The binder covered a surface of the target, a PTS EIIB type-3 domain-containing protein from Erysipelotrichaceae, made up of a glycine-rich loop, the helix that follows it and neighbouring patches of aromatic and basic residues. The starting design was a helical minibinder of 80 residues. The work was computational: every structure and every effect on binding was computed, not measured in an experiment.

Target sequence: MIRIAISCGEGFSSGFLANRLEQEVKDHHLEDRASFIRIPYINLAARQNEVDIAMVMPHIEWKVRADKTQYRIPLYVIPFKVMIKPTVEDYIEDAEDILKLANGKGGRVRFPEEKRTADVTRLCSHRKWLAERSEKQ

Starting binder: SMYEEAARLLRELVKEVRKVKNIEEWDAYMAKNSHRFDDTVDIALSLAYPKLEEGASQEEMVEAGMEYLEKFFEEIEKMQ

Co-folded model of the target and the binder:
């Protein structure tokens, strides 16, 4: 089971996302695969031991750029379109793949194809997006 | 409605953001101003800002943020 923080400032959209994902874990019977908790970004460093990975909402990427904290866990800035449409399975797949890519190292991790968060347009997990590209070649 | 207020505020904030010249000024703008609005508007504005680098008009920047607001409020209604 992967313990995932949804990390944001404070506000309505981040609470909604975290609640949606927790409900989808139950609805899709994925409790053995993942848990989601909301951790406001200001508290992330102090609470990083509660989770295996932080998925940070994209509108606070500016905070991530300014942050000098040496995190023990990986941080992944969620692309805007992923935040809106993808299912809980897509989030779990991204978390699994980011953890693998981080290979035990903390701090911000990017998928190699995702140079700028704002330019990412996929509507599914990175894993599914790669598979679609491979099938077309 | 929450949607209408968010949309109105987004249009006003885009005017401010069009004065931002680089990522360092964007980060400073957000550090100073993000408390003025809910993260729903923050997200919409954060989608609008990168369009400025592409030479987008004010209307094009607003459209980018409005796509998020429309989709977000649609999703919220489905879950209620």
């Amino acid at each position: 089971m992967i313990r995932i923080a949804i990390s944001c400032g404070e506000g309505f959209s981040s609470g909604f996302l975290a609640n949606r994902l927790e409900q989808e874990v139950k609805d899709h019977h994925l409790e053995d695969r993942a848990s989601f908790i909301r951790i406001p970004y200001i508290n992330l460093a102090a609470r990083q031991n509660e989770v295996d990975i932080a998925m940070v909402m994209p509108h606070i990427e500016w905070k991530v750029r300014a942050d000098k904290t040496q995190y023990r866990i990986p941080l992944y800035v969620i692309p805007f379109k992923v935040m809106i449409k993808p299912t809980v399975e897509d989030y779990i797949e991204d978390a699994e793949d980011i953890l693998k890519l981080a290979n035990g190292k903390g701090g911000r991790v990017r998928f190699p194809e995702e140079k700028r968060t704002a330019d990412v347009t996929r509507l599914c997990s990175h894993r599914k997006w790669l598979a679609e590209r491979s099938e077309k070649q | 409605s929450m949607y209408e207020e968010a949309a109105r505020l987004l249009r006003e904030l885009v005017k401010e953001v069009r004065k931002v010249k680089n990522i360092e000024e964007w980060d400073a703008y957000m550090a100073k101003n993000s408390h003025r609005f809910d993260d729903t508007v923050d997200i919409a504005l954060s989608l609008a800002y990168p369009k400025l680098e592409e030479g987008a008009s004010q209307e094009e920047m607003v459209e980018a943020g409005m796509e998020y607001l429309e989709k977000f409020f649609e999703e919220i209604e489905k879950m209620q």

In the starting model, binder helix 2 lay against the target's W62 and R65. Helix 3 ran from the target's G11–S14 segment past H59 and F80 towards R116, and helix 4 covered the target's F12, F16 and I84. Each variant was built on, and compared with, the best design so far, called the baseline. All changes were in the binder.

A31V, in helix 2, ranked lower than the starting design. Valine rested against the target's W62 as alanine had, but the hydrogen bond from binder Y68 to target S13 disappeared. The branched side chain found no new partner and may have nudged the binder out of position.

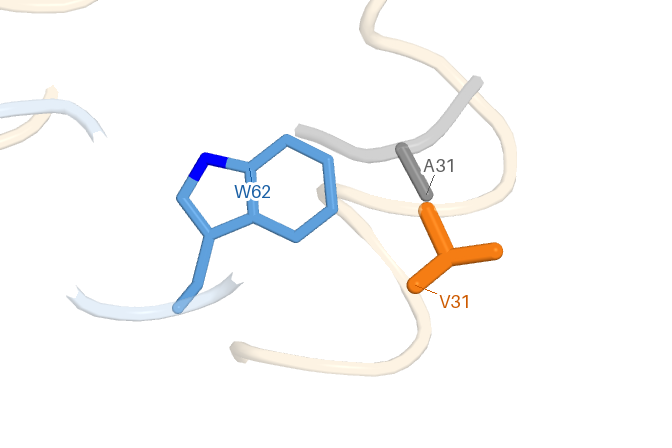
A31V beside the target's W62, with the old side chain in gray, the new one in orange and target residues in blue, as in the other close-ups. In every panel, a dashed line is a polar contact in that particular model; the discussion ignores those that don't recur across predictions.

D38L, in the loop before helix 3, weakened the modelled interaction. The aspartate had lain against the target's F12 and hydrogen-bonded to its backbone. Leucine's side chain cannot make such a bond, a plausible cause, although the variant could not be placed reliably on the target.

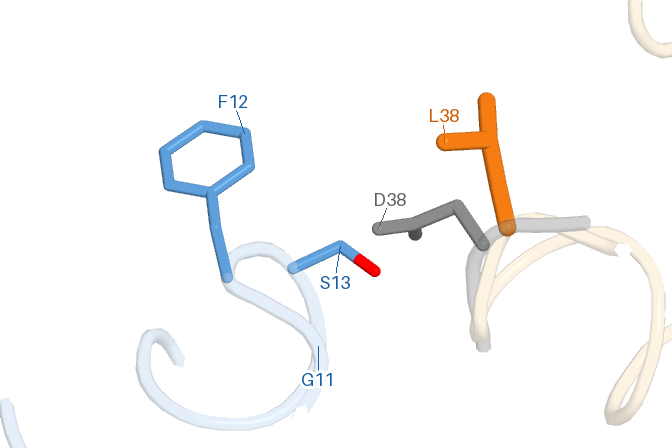
D38L with the target's G11, F12 and S13.

With D39S, predicted binding was weaker. At the start of helix 3, D39 had hydrogen-bonded to the target's backbone at F12, S13 and S14 and to the S14 side chain, while touching G11 and H59. Serine made only a bond to S13, and binder M2, Y68 and I76 lost contacts too. Backbone NH groups at the start of a helix suit a carboxylate, and a short, neutral hydroxyl was probably a poor substitute.

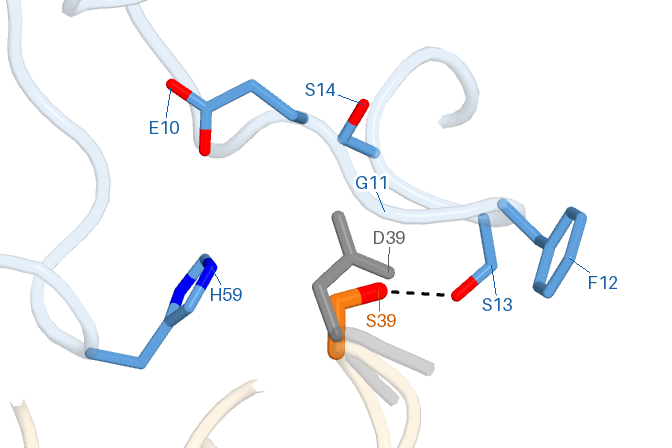
D39S with the target's E10 through S14 and H59.

D27F/A31E/D38S/D42G came out far behind in the prediction. It removed D27's salt bridge to target R65, put a charge where A31 had met target W62, and shortened the side chains facing target F12 and H59. The binding position was uncertain, and no single change could be blamed.

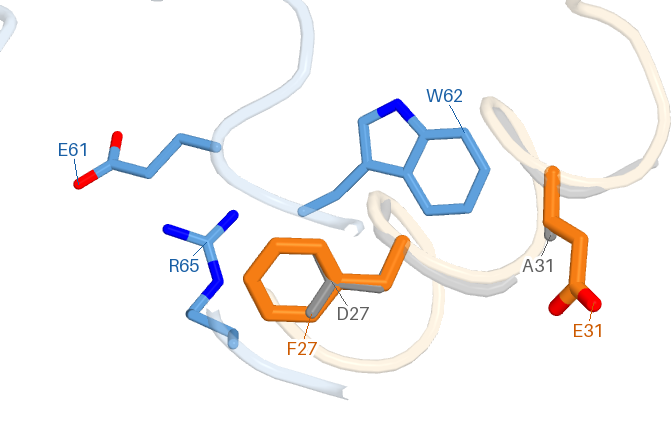
D27F/A31E near the target's E61, W62 and R65, with the variant laid onto the earlier design's pose.

S46Q, midway along helix 3, ranked lower. Glutamine kept serine's contacts with the target's H59 and F80 and added a hydrogen bond to the H59 backbone, while binder I76 came away from target F16. Fitting the longer side chain may have cost more than the new bond returned.

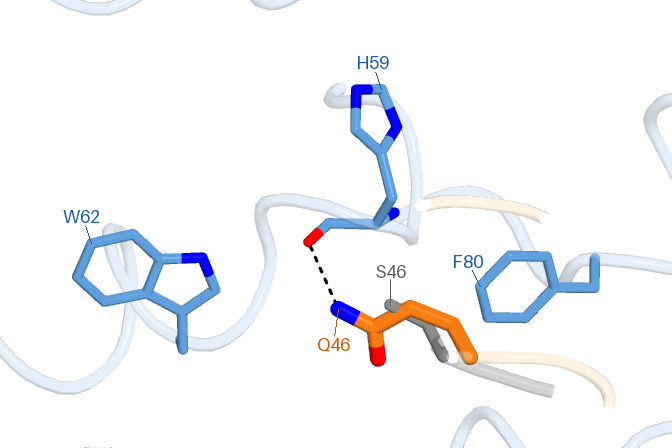
S46Q with the target's H59, W62 and F80.

D38F made predicted binding much weaker. The aspartate's hydrogen bond to the target's F12 backbone was no longer possible, and the model settled on no trustworthy arrangement. Together with leucine, this suggested that a hydrophobic side chain did not suit this loop position, even with an aromatic target residue beside it.

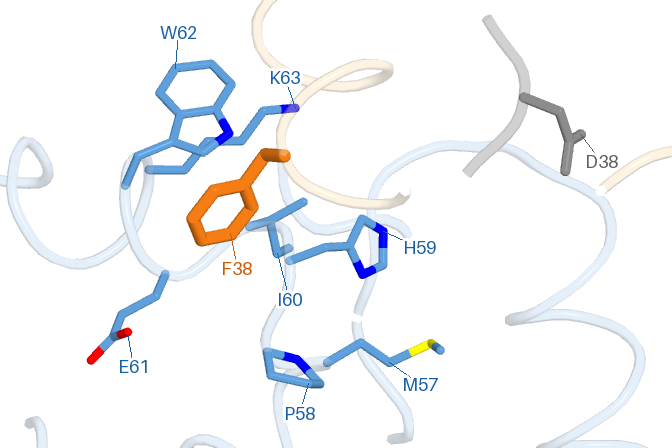
D38F and the target's M57 through K63, with the variant laid onto the earlier design's pose.

D39Y came out behind the baseline. Its contacts could not be read with confidence, but a bulky, uncharged ring seemed ill suited to replacing the carboxylate tucked against the target's G11–S14 segment.

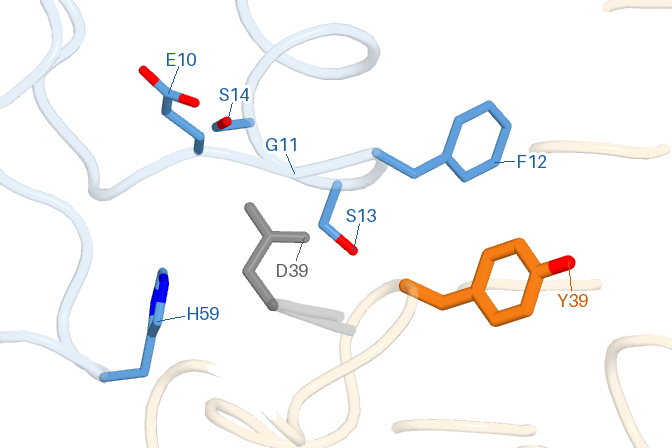
D39Y with the target's E10 through S14 and H59, the variant laid onto the earlier design's pose.

For D39N, the modelled interaction got weaker. Asparagine only grazed the target's S13, binder T40 and Y68 lost their hydrogen bonds to that serine, and binder M2 left target F12. Since asparagine is nearly the same shape as aspartate, the site appeared to need the negative charge and the acceptor oxygens as well as the right size.

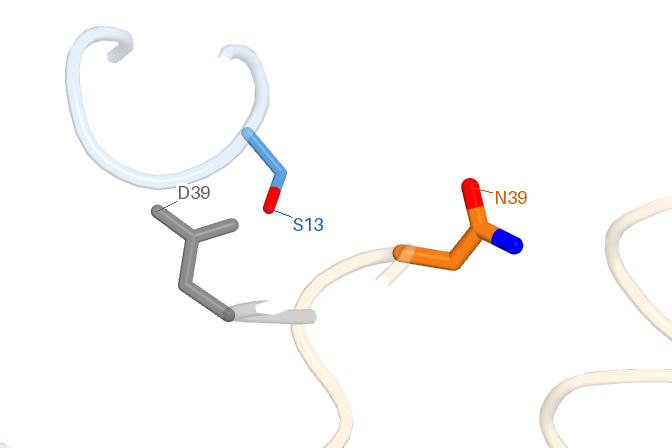
D39N beside the target's S13, with the old binder laid onto the new pose.

S34F/I43Q/I76W/M79L ranked lower. In the baseline, S34 had just reached the target's W62, I43 had sat among target H59, F80 and M83, I76 had met target F12 and F16, and M79 had met F16. A polar amide at 43 or crowding by the new rings could have been responsible, but the model was too uncertain to tell.

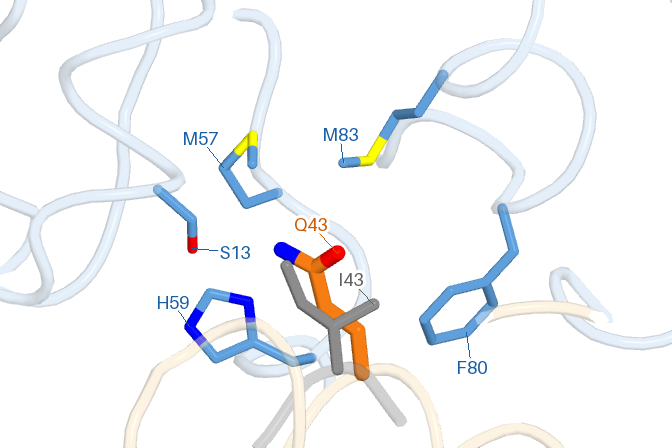
I43Q with the target's S13, M57, H59, F80 and M83.

Predicted binding was far weaker for M30Y/I43L. A rigid ring replaced the flexible methionine on the target's W62, and the side chain between target H59, F80 and M83 changed its branching. No dependable complex emerged, so a poor fit at either site remained possible.

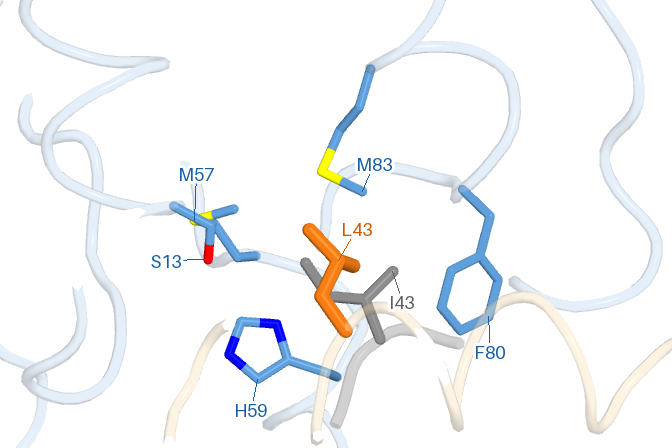
I43L with the target's S13, M57, H59, F80 and M83.

L47F, in helix 3, ranked about level with the baseline and was not kept. Leucine had touched the target's F80, and phenylalanine also reached M83 and I84. Binder D39 gained a bond to the target's G11 backbone but lost contact with H59, and binder M2 left target F12. The hydrophobic patch evidently had room for a ring, though gains and losses may have cancelled.

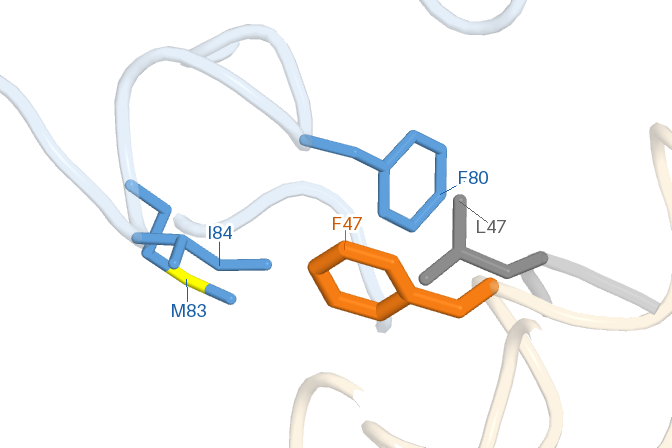
L47F with the target's F80, M83 and I84.

M30S/D39E/Y68Q/K71P fell far behind in the prediction, and its placement on the target was doubtful. It shortened the side chain on target W62, lengthened the acid at position 39, replaced the tyrosine bonded to target S13 and put a proline into helix 4, opposite target I84. Proline tends to break helices, so this was no clean test of glutamate at 39.

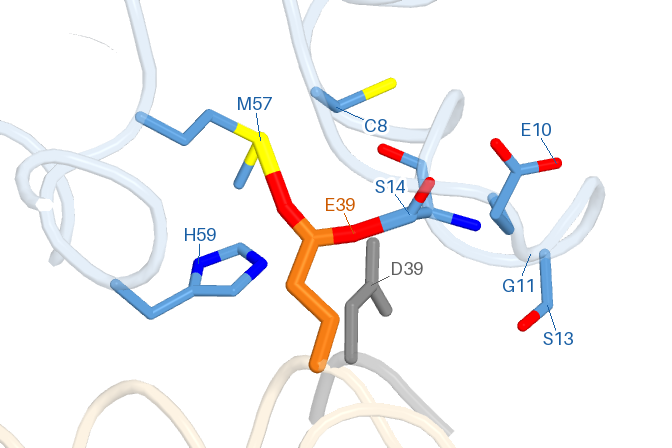
D39E with the target's C8, E10, G11, S13, S14, M57 and H59.

P50M/E75R ranked higher and became the baseline. Proline 50 had touched the target's A118, whereas methionine reached F80. Position 75 stayed at the fringe, near target F16. Binder M2 lost contact with target F12, and binder F72 and I76 with F16. Methionine may have helped by covering the F80 ring and by suiting helix 3 better than proline, but neither change was tested alone.

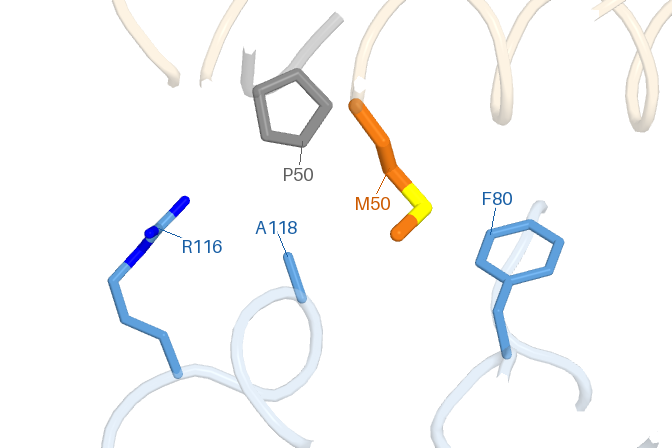
P50M with the target's F80, R116 and A118.

I23E, in helix 2, strengthened the modelled interaction and was carried forward. Isoleucine had simply rested against the target's R65. Glutamate kept that contact and added a salt bridge to an arginine that binder D27 also faced. With no other contact changing, the charge pairing was the likely source of the gain.

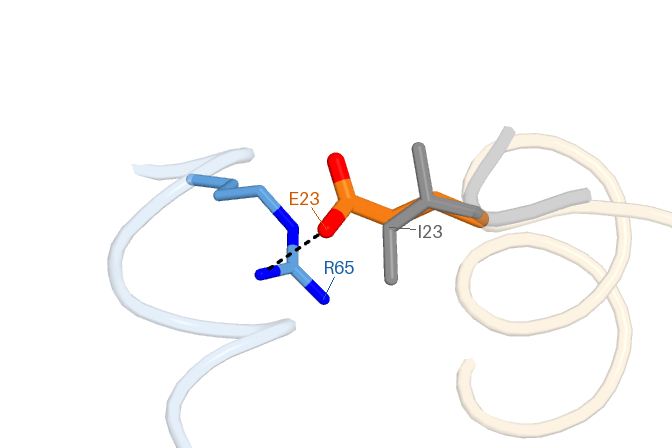
I23E beside the target's R65.

E23Q/L47V ranked much lower than this new baseline. Glutamine still touched the target's R65, but a neutral hydrogen bond replaced the salt bridge. Valine stayed on target F80 with a smaller side chain, and binder F72 lost target F12. The lost charge fitted the previous result, although valine may have shared the cost.

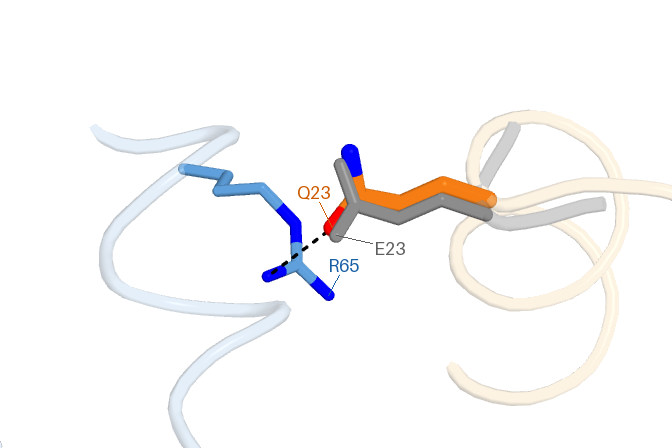
E23Q beside the target's R65.

With D39R/E53N, predicted binding was far weaker. By this stage D39 hydrogen-bonded to the target's S14 and H59, whereas arginine only brushed E10, F12 and S13. Asparagine at 53 gave up the salt bridge to target R116. The binder shifted, losing M50's contact with target A118, present in this baseline, and Y68's bond to target S13. Removing acids from both ends of helix 3 probably loosened its hold.

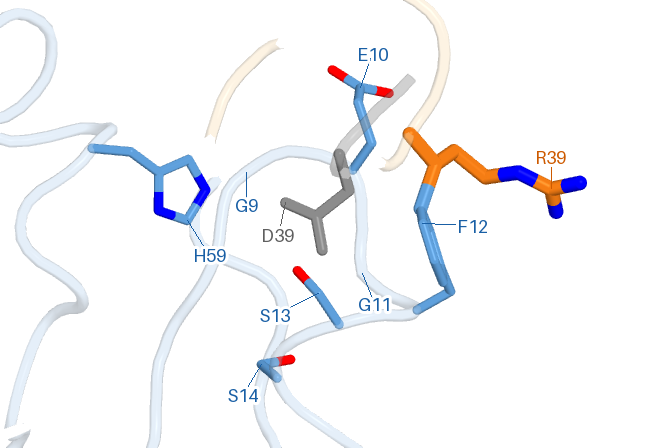
D39R with the target's G9 through S14 and H59.

T40L/D42G/Q58E/I76Y came out ahead in the prediction, and all four changes entered the baseline. T40 had by then been only just in reach of the target's S13, while L40 bonded to it through its own backbone. Glycine at 42 largely gave up contact with target H59, E58 had no consistent partner, and tyrosine took isoleucine's place on target F12. Binder D39 traded its bonds to target S14 for one to the G9 backbone and left G11, which binder D38 now touched, and binder M2 returned to F12. A better seating on the glycine-rich loop may have explained the gain, which could not be assigned to one change.

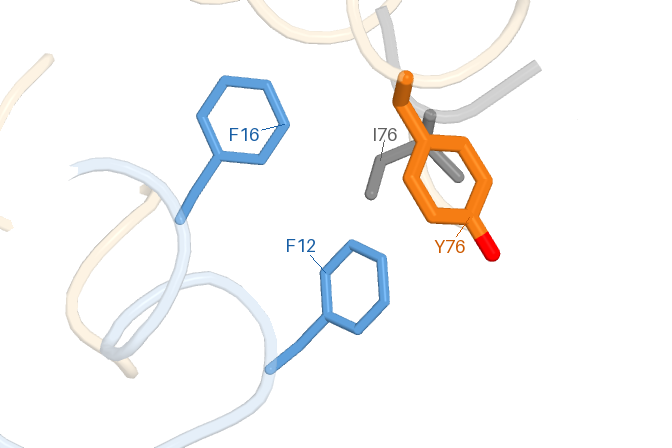
I76Y with the target's F12 and F16.

E23Y/A31V/G42H/F72Y weakened the modelled interaction greatly and left the binder's position unresolved. It removed E23's salt bridge to target R65, repeated the valine beside target W62, added bulk near target H59 and put a hydroxyl on the ring that had met target F12, S13 and F16. The first two changes echoed earlier losses, but their shares were unknown.

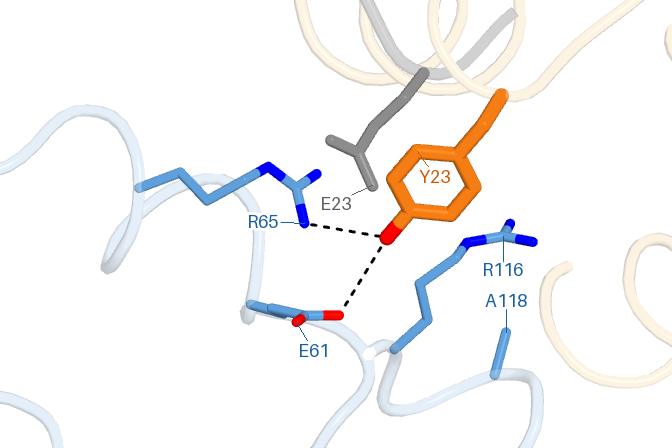
E23Y with the target's E61, R65, R116 and A118.

M30Q/A31M/L40I/F72L ranked far lower. Q30 and M31 both stayed on the target's W62. I40 touched target S13 without the backbone hydrogen bond, and L72 kept only F16 of the phenylalanine's partners. Binder D38 gained a bond to target S13 and I43 gained contacts with target F16 and M83, but binder M2, D38 and D39 lost links to target F12, G11 and E10, respectively. A poorer fit around the loop and F12 probably outweighed the additions.

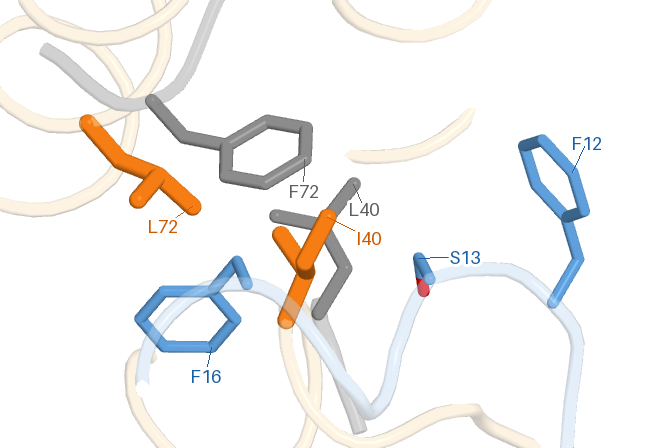
F72L and L40I with the target's F12, S13 and F16.

The best design overall carried I23E/T40L/D42G/P50M/Q58E/E75R/I76Y. It ranked far higher than the start, and its interface was modelled with confidence.

Final binder: SMYEEAARLLRELVKEVRKVKNEEEWDAYMAKNSHRFDDLVGIALSLAYMKLEEGASEEEMVEAGMEYLEKFFERYEKMQ

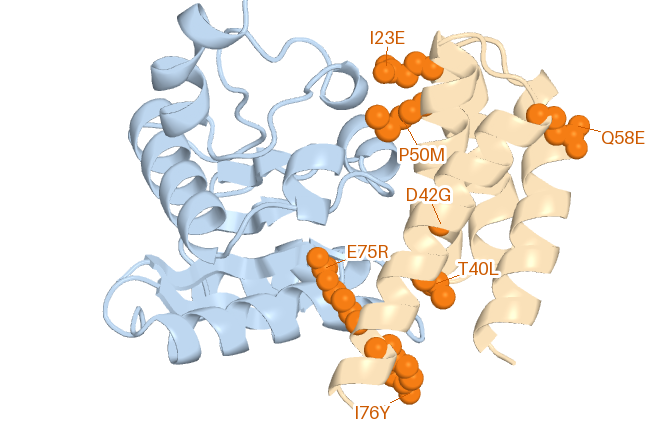
The whole final complex, with the target in pale blue, the binder in pale orange and the side chains that differ from the start as orange spheres.

For this target, the predictions favored an aspartate at binder position 39, which finally hydrogen-bonded to the target's G9 and E10 backbone and to H59. Every variant that replaced it ranked lower, even the one with asparagine. They also favored keeping aspartate at 38, and acids facing the target's arginines: E23 and D27 at R65, and E53 at R116. Of those salt bridges, only the one at 23 was tested alone.

Around these polar anchors, the favored design covered the target's aromatic residues with mostly hydrophobic side chains. Binder M30 and A31 lay on W62, and I43, L47 and M50 on F80, with the small S46 between F80 and H59. Binder M2, F72, F73 and Y76 met F12, while F72, R75 and M79 met F16. Support for most of these came from the models and from combined changes, and R75 sat close to the like charge of target R20.

The predictions argued against hydrophobic residues at 38, neutral or positive ones at 39, and extra bulk such as valine at 31 or glutamine at 46. Added contacts alone, as with the ring at 47, did not ensure stronger predicted binding.